The target is a DUF7768 domain-containing protein from Bacillota.

Target sequence: MKHEKLVYICSPLKGDVEKNILRAKRYCRFAYSKGFIPIAPHIIFTSFLDDDNQDERQDGMQMGLKLLLKCHEIWVFGDVVSEGMVIEIKMAKNYRIPIRRFNAFCDEVEGDILCLKTME

Starting nanobody, numbered sequentially along the chain: QVQLVESGGGMVQPGGSLRLSCAASGFTSSKYLDSWVRRAPGKGPEWVSYITSRSGTTIYADSVKGRFTISRDNAKNTLYLQMNSLKPEDTALYYCARDDFIGDGVREYWGQGTQVTVSS

In silico complex, binder last:
């Protein structure tokens, strides 16, 4: 159980930001307990980027996607998805990064959180 | 019944420009994610750009950043892709897609595509 694989933590940020950050930290702790290196850019970037600045918001999303493409898996938490989360999930599908889905209590759940069909 | 219809494709020389349009009709949700995806000959689908419905956040693939601009006219319910400095490797069938947020799920809709050919 060595921490060698990176997992991207996909969870909400906007809305109740403080509560969402606390939840994301719990998701990171869960991934750590499963032997993964959690990558949660939405927690990290909010400490030094201004979400009210359009350029910085766009840069944060772009940087997060670059980190996603370096992860071995993406783990999607919660029952509600944001537009940003949909982008992350679709990028993972496009680059064939394994997707795992969890509820807010970190129980793994079955099924595709998105009813997405590729053109093929 | 929902529908996405692309237009504006054609043949252009390297360095040229094209503007693609995607007319959306029949959608009732106010929350959605719009995108352009392309398929080059003999290749799988490649994500090009996303635009969110609420914040208007735009995300681009590295291969098109600085050359392509995604935008949306909400009054006309029309998605655009301005393609400048076109290269032969941009030759592809271009699709618009919408991820529509319905209830507690997301449904993906696709247009039929419009051909862009960049050659001398």
């Amino acid at each position: 159980m060595k921490h060698e694989k990176l997992v991207y933590i996909c969870s909400p940020l906007k809305g109740d930001v403080e509560k969402n950050i606390l939840r994301a930290k719990r998701y990171c702790r869960f991934a750590y307990s499963k032997g993964f290196i959690p990558i949660a850019p939405h927690i990290i970037f909010t400490s030094f980027l201004d979400d009210d600045n359009q350029d910085e918001r766009q840069d944060g999303m772009q940087m997060g996607l670059k980190l996603l493409l370096k992860c071995h898996e993406i783990w999607v938490f919660g029952d509600v998805v944001s537009e940003g989360m949909v982008i992350e999930i679709k990028m993972a599908k496009n680059y064939r990064i394994p997707i795992r889905r969890f509820n807010a209590f970190c129980d793994e759940v079955e099924g595709d959180i998105l009813c997405l069909k590729t053109m093929e | 019944q929902v529908q996405l219809v692309e237009s504006g494709g054609g043949m252009v020389q390297p360095g040229g420009s094209l503007r693609l349009s995607c007319a959306a009709s029949g959608f009732t949700s106010s929350k959605y994610l719009d995108s352009w995806v392309r398929r080059a000959p003999g290749k799988g689908p490649e994500w090009v750009s996303y635009i969110t419905s609420r914040s208007g956040t735009t995300i681009y693939a590295d291969s098109v950043k600085g050359r392509f601009t995604i935008s949306r006219d909400n009054a006309k319910n029309t998605l655009y892709l301005q393609m400048n400095s076109l290269k032969p490797e941009d030759t592809a069938l271009y699709y618009c897609a919408r991820d529509d947020f319905i209830g507690d799920g997301v449904r993906e809709y696709w247009g039929q595509g419009t051909q862009v050919t960049v050659s001398s």

Every structure and binding outcome here is a prediction from a modeled interface, not a measurement.

Round 1. What happens on changing the binder's tyrosine 32 to serine and serine 53 to glutamine?

Result: Predicted binding is essentially unchanged, so the starting design remains the parent sequence. Ser53 hydrogen-bonds to the target's Glu83, whereas Gln53 only grazes it, as does either residue at position 32. Those hydrogen bonds appear dispensable.

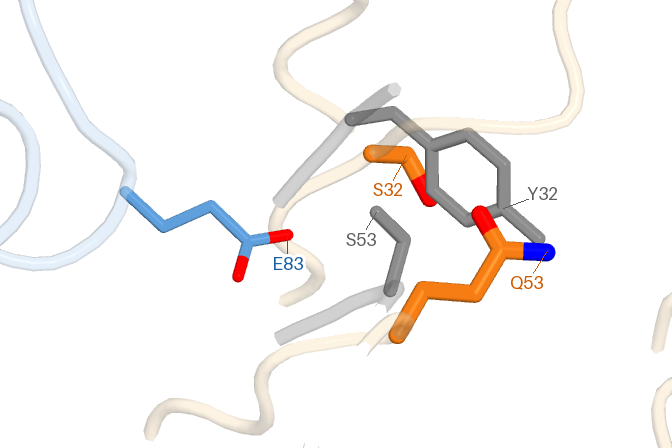
Tyrosine 32 to serine and serine 53 to glutamine beside target Glu83, with old side chains gray, new ones orange and the target blue. These views use one predicted model apiece and draw its polar contacts as dashes; the text goes by what most predictions agree on, which may be fewer bonds.

Round 2. How does the binder fare with leucine 33 to glutamate and aspartate 99 to serine?

Result: It ranks far worse, and the parent sequence stays. Leu33 rests on the target's Val86 and Ile87, while Asp99 forms a salt bridge with target Lys90. The variant cannot be placed reliably. A charge against a hydrophobic patch and the loss of an ion pair could each be responsible.

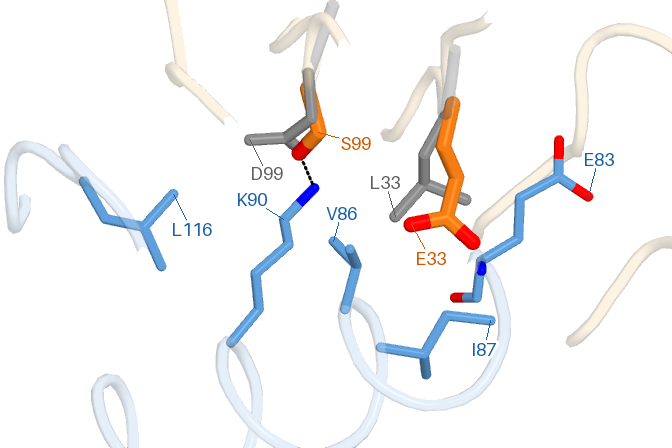
Leucine 33 to glutamate and aspartate 99 to serine, near target Val86, Ile87 and Lys90.

Round 3. What about aspartate 99 to glutamate alone?

Result: The substitution is computed to be neutral and is not kept. The longer acid preserves both the salt bridge to target Lys90 and the contact with Val86, suggesting that either length serves. A backbone hydrogen bond between binder Val106 and target Cys115 disappears without evident cost.

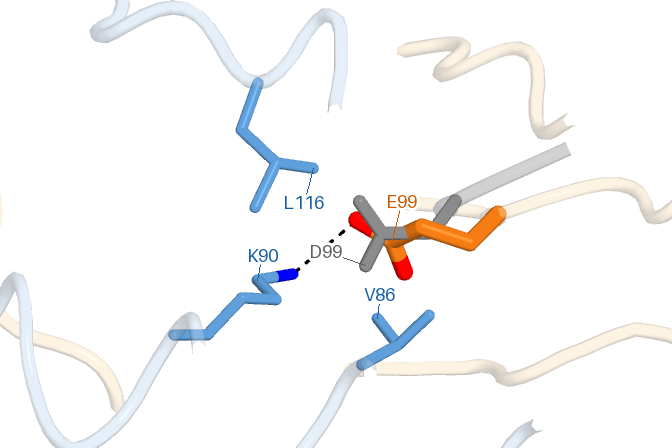
Aspartate 99 to glutamate, with target Val86, Lys90 and Leu116.

Round 4. Does changing threonine 57 to asparagine matter?

Result: The variant ranks about the same, leaving the parent sequence in place. Both small polar residues in CDR2 hydrogen-bond to the target's Arg57, and packing merely moves from target Gln58 to that arginine.

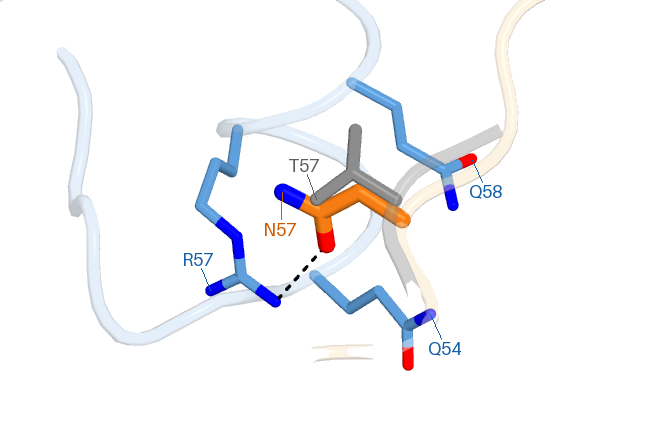
Threonine 57 to asparagine, with target Gln54, Arg57 and Gln58.

Round 5. What follows from phenylalanine 101 to leucine, in CDR3?

Result: Predicted binding is greatly improved, and this becomes the parent sequence. Leu101 keeps the contacts with target Ser82, Glu83 and Val86 while trading Val81 for Thr118. Elsewhere, binder Tyr50 gains a hydrogen bond to target Asn94, and binder Thr57 meets target Met61. The smaller hydrophobic side chain may let this particular design settle more snugly.

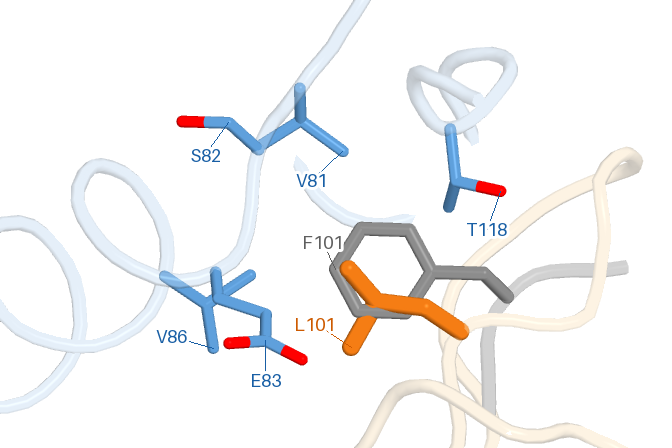
Phenylalanine 101 to leucine, among target Val81, Ser82, Glu83, Val86 and Thr118.

Round 6. What does threonine 57 to phenylalanine do?

Result: It is expected to help and is carried forward. Threonine reaches the target's Gln58 and Met61, but the ring also covers Gln62, Leu65 and Ile87, plausibly burying more of this partly hydrophobic helical surface. The binder's Ser53 gains a backbone hydrogen bond to target Glu83, while its Thr58 loses one to target Gln58.

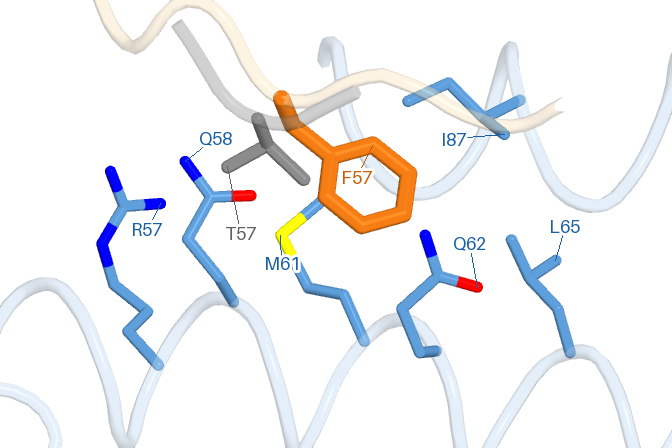
Threonine 57 to phenylalanine, with target Gln58, Met61, Gln62, Leu65 and Ile87.

Round 7. How do leucine 33 to tyrosine and glycine 105 to alanine compare with the parent sequence?

Result: The pair is computed to be strongly unfavorable and is dropped. In the parent sequence, Leu33 lies against target Ile87, and Gly105 skims the target from Leu114 to Thr118. No dependable binding arrangement emerges for the variant. Added bulk at either site may be the cause.

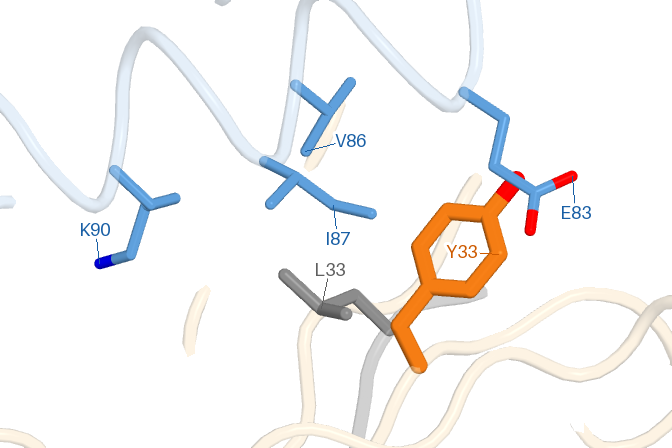
Leucine 33 to tyrosine, near target Glu83, Val86, Ile87 and Lys90.

Round 8. What comes of lysine 31 to arginine together with isoleucine 102 to glutamine?

Result: The design ranks better, and both substitutions enter the parent sequence. In CDR1, Lys31 leans on target Glu120, whereas Arg31 forms a salt bridge with target Glu83. Position 102 only brushes target Thr118 either way, and binder Leu101 loses contact with target Val86. The new ion pair is a plausible explanation, though neither substitution is tested alone.

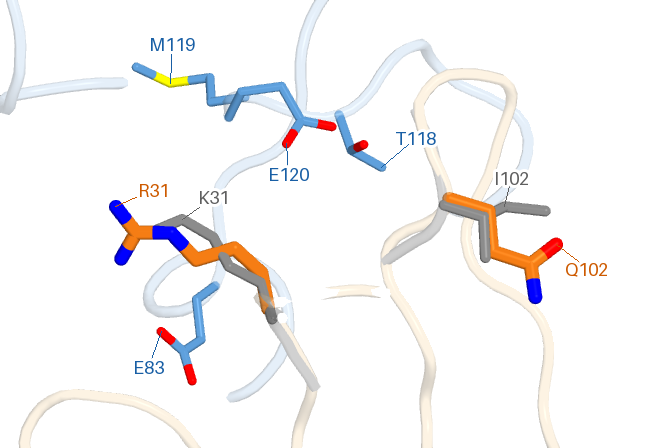
Lysine 31 to arginine and isoleucine 102 to glutamine, with target Glu83, Thr118 and Glu120.

Round 9. What is the effect of valine 106 to methionine?

Result: Predicted binding is sharply reduced, so valine stays. Methionine retains the packing and backbone hydrogen bond with target Leu114 and even reaches Val86. However, binder Gly103 loses its backbone pairing with target Thr118, and the binder's Tyr50 and Ser55 lose contacts with target Met91 and Gln58, respectively. The longer side chain may disturb how CDR3 sits, at a cost that new contacts do not repay.

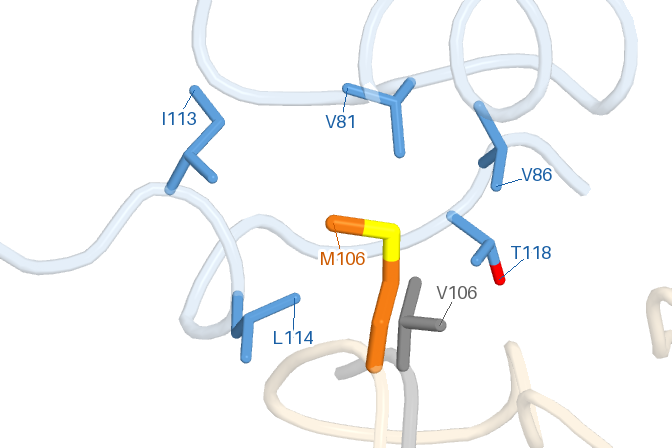
Valine 106 to methionine, with target Val86, Leu114 and Thr118.

Round 10. How does tyrosine 32 to serine fare alongside threonine 52 to isoleucine?

Result: This combination is computed to be favorable and becomes the parent sequence. Ser32 gives up a faint contact with target Glu83, while Ile52 sits against that residue as threonine does. Binder Arg31 gains a hydrogen bond to the backbone of target Met119, and binder Trp47 gains one to target Tyr95, although binder Ser53 loses its bonds to Glu83. A more hydrophobic residue at 52 may fit better, but its share cannot be separated from that of Ser32.

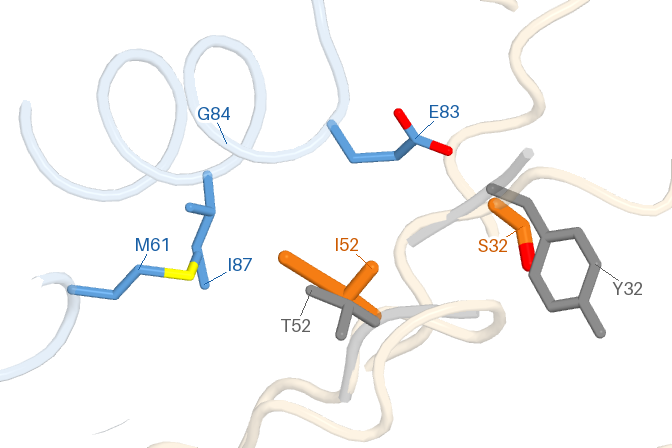
Tyrosine 32 to serine and threonine 52 to isoleucine, with target Met61, Glu83, Gly84 and Ile87.

Round 11. What about isoleucine 52 to serine with threonine 58 to lysine?

Result: Together they are expected to hurt, and neither is kept. Ser52 still touches target Glu83, and the backbone hydrogen bond from binder position 58 moves from target Gln62 to Gln58. CDR2 gains hydrogen bonds to Glu83, but the binder's Trp47, Tyr50 and Phe57 lose contacts with target Tyr95, Ile87 and Gln62, respectively. Extra polar bonds seem a poor exchange for well-seated aromatic residues.

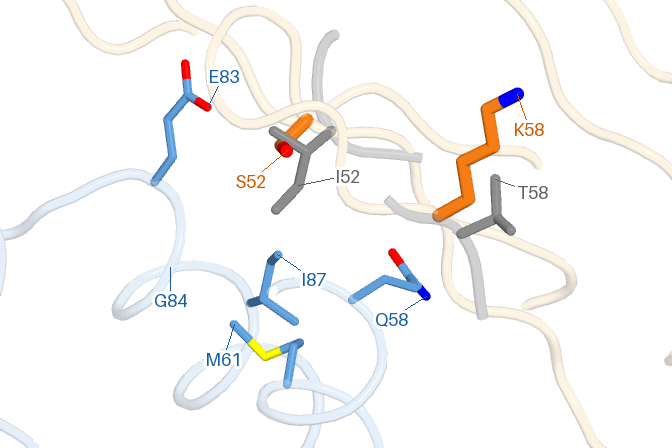
Isoleucine 52 to serine and threonine 58 to lysine, with target Gln58, Glu83 and Ile87.

Round 12. Where do leucine 33 to tyrosine and phenylalanine 57 to asparagine leave the design?

Result: It ranks far below the parent sequence, which stands. Leu33 and Phe57 both contact the hydrophobic surface around target Ile87, and the variant has no trustworthy placement. Tyr33 appears in both this round and round 7, which suggests crowding, but removing the ring at 57 may contribute too.

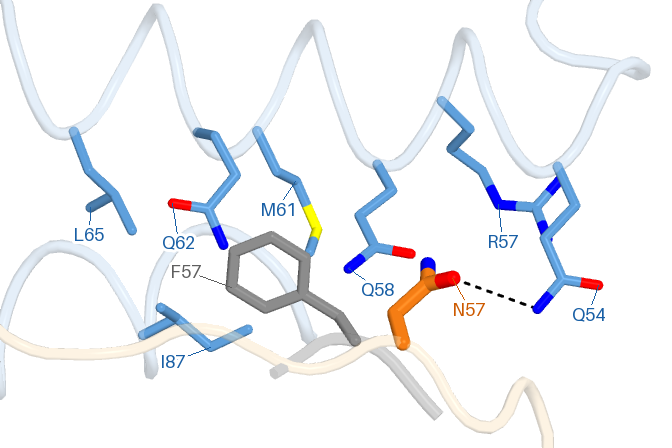
Phenylalanine 57 to asparagine, near target Gln58, Met61, Gln62, Leu65 and Ile87.

Round 13. What happens with leucine 101 to phenylalanine and glutamine 102 to threonine?

Result: Predicted binding hardly moves, and the parent sequence is retained. Phe101 adds target Ser82 and Val86 to leucine's contacts with Glu83 and Thr118. Position 102 stays peripheral, and binder Asp99 loses packing against target Lys90. Leucine's large advantage in round 5 may therefore depend on the surrounding sequence, though the contacts do not explain how.

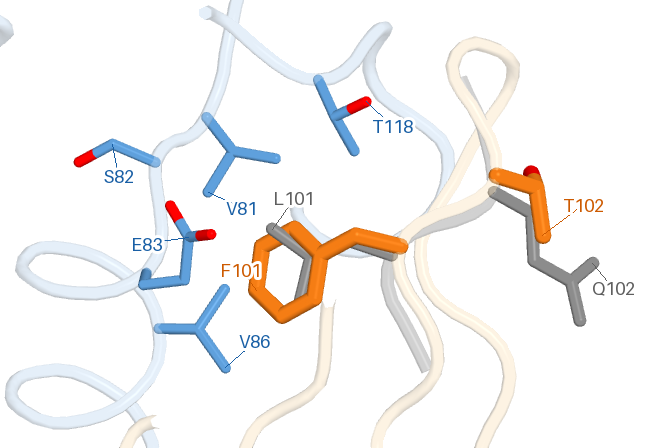
Leucine 101 to phenylalanine and glutamine 102 to threonine, with target Ser82, Glu83, Val86 and Thr118.

Round 14. How does leucine 101 to asparagine compare?

Result: It is expected to hurt badly and is set aside. Asn101 keeps the contact with target Thr118 but loses Glu83, a small change for so large an effect. Since asparagine is close to leucine in size, the position probably needs a nonpolar side chain.

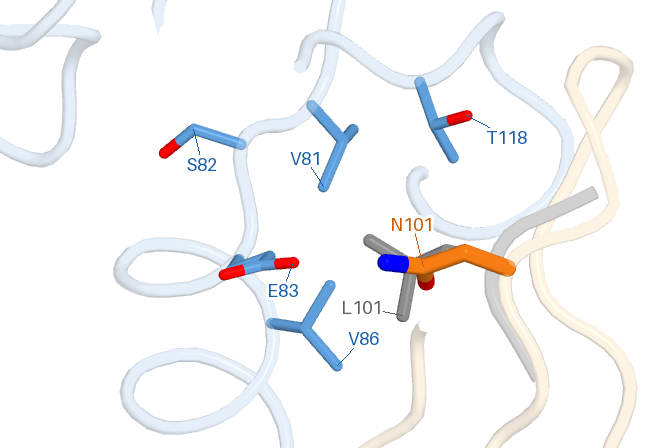
Leucine 101 to asparagine, with target Glu83, Val86 and Thr118.

Round 15. What does phenylalanine 57 to leucine do?

Result: The two rank about level, so phenylalanine remains. Leu57 keeps target Gln58 and Met61 and adds Arg57, but no longer reaches Gln62, Leu65 or Ile87. Its neighbors may compensate: binder Ile59 now meets target Ile87, and binder Ser55 and Thr58 gain hydrogen bonds to target Gln54 and Gln58.

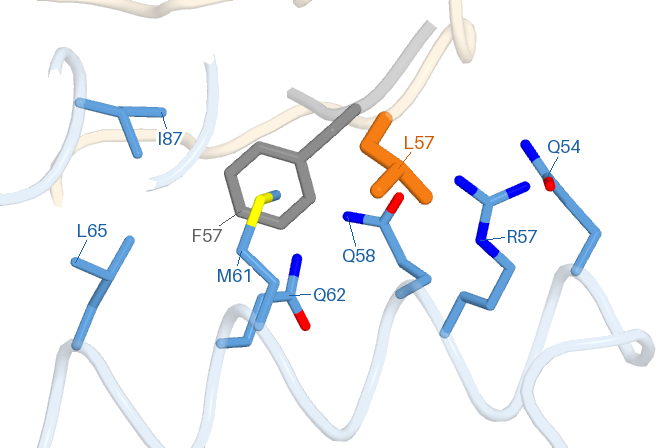
Phenylalanine 57 to leucine, with target Arg57, Gln58, Met61, Leu65 and Ile87.

Round 16. What follows from arginine 54 to isoleucine and valine 106 to tryptophan?

Result: Predicted binding is reduced, and the pair is not adopted. Ile54 forfeits arginine's salt bridge to target Glu120. Trp106 spreads beyond target Leu114 onto Val81, Glu83 and Val86, but the binder shifts. Its Arg31 loses the bond to target Met119, and its Leu101 leaves target Glu83 and Thr118. The lost charge, the added bulk or both could be responsible.

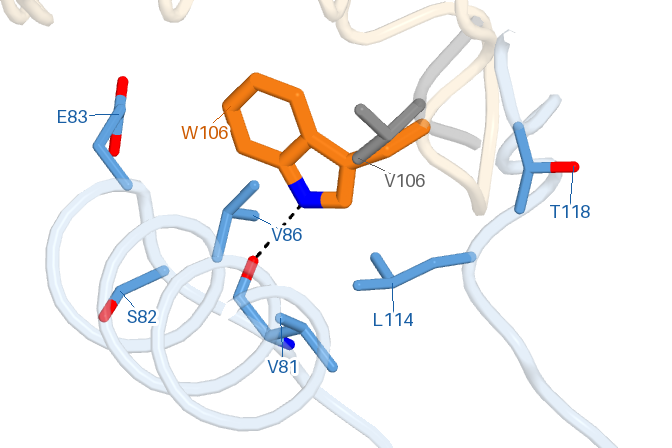
Valine 106 to tryptophan, with target Val81, Glu83, Val86 and Leu114.

The best design overall comes from round 10. It carries Arg31, Ser32, Ile52, Phe57, Leu101 and Gln102, ranks far better than the start, and has a confidently predicted interface.

Final sequence: QVQLVESGGGMVQPGGSLRLSCAASGFTSSRSLDSWVRRAPGKGPEWVSYIISRSGFTIYADSVKGRFTISRDNAKNTLYLQMNSLKPEDTALYYCARDDLQGDGVREYWGQGTQVTVSS

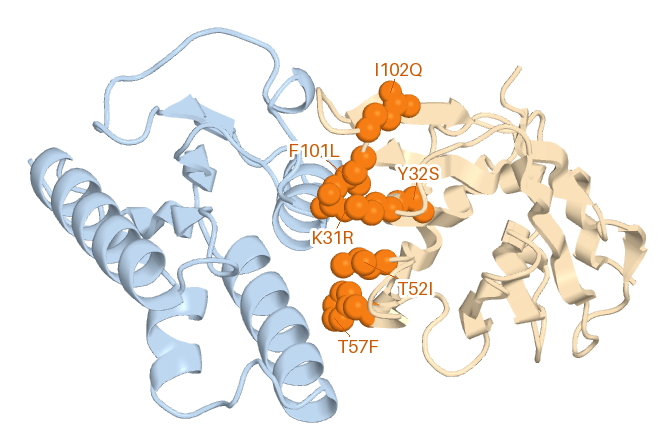
The final complex, with the target pale blue, the binder pale orange and side chains that differ from the start as orange spheres.

Against this target, the predictions favor hydrophobic cover for the helices. That means binder Leu33 on target Val86 and Ile87, phenylalanine or leucine at 57 against target Met61, and the binder's aromatic Trp47 and Tyr50 around target Met91. Position 101 does best as a nonpolar residue, most consistently leucine, and Ile52 is favored in company with Ser32.

Around this core, the favored design matches charges. Its Arg31 and Arg54 pair with target Glu83 and Glu120, while an acid at 99 and its Glu108 pair with target Lys90. Its Gly103 and compact Val106 bond backbone to backbone with target Thr118 and Leu114. The predictions argue against asparagine at 101 and methionine at 106. On the weaker evidence of paired substitutions, they also discourage charge or bulk at 33, Ser52 with Lys58, and Ile54 with Trp106. Extra contacts at one position bring no expected benefit when they unseat the rest of the interface.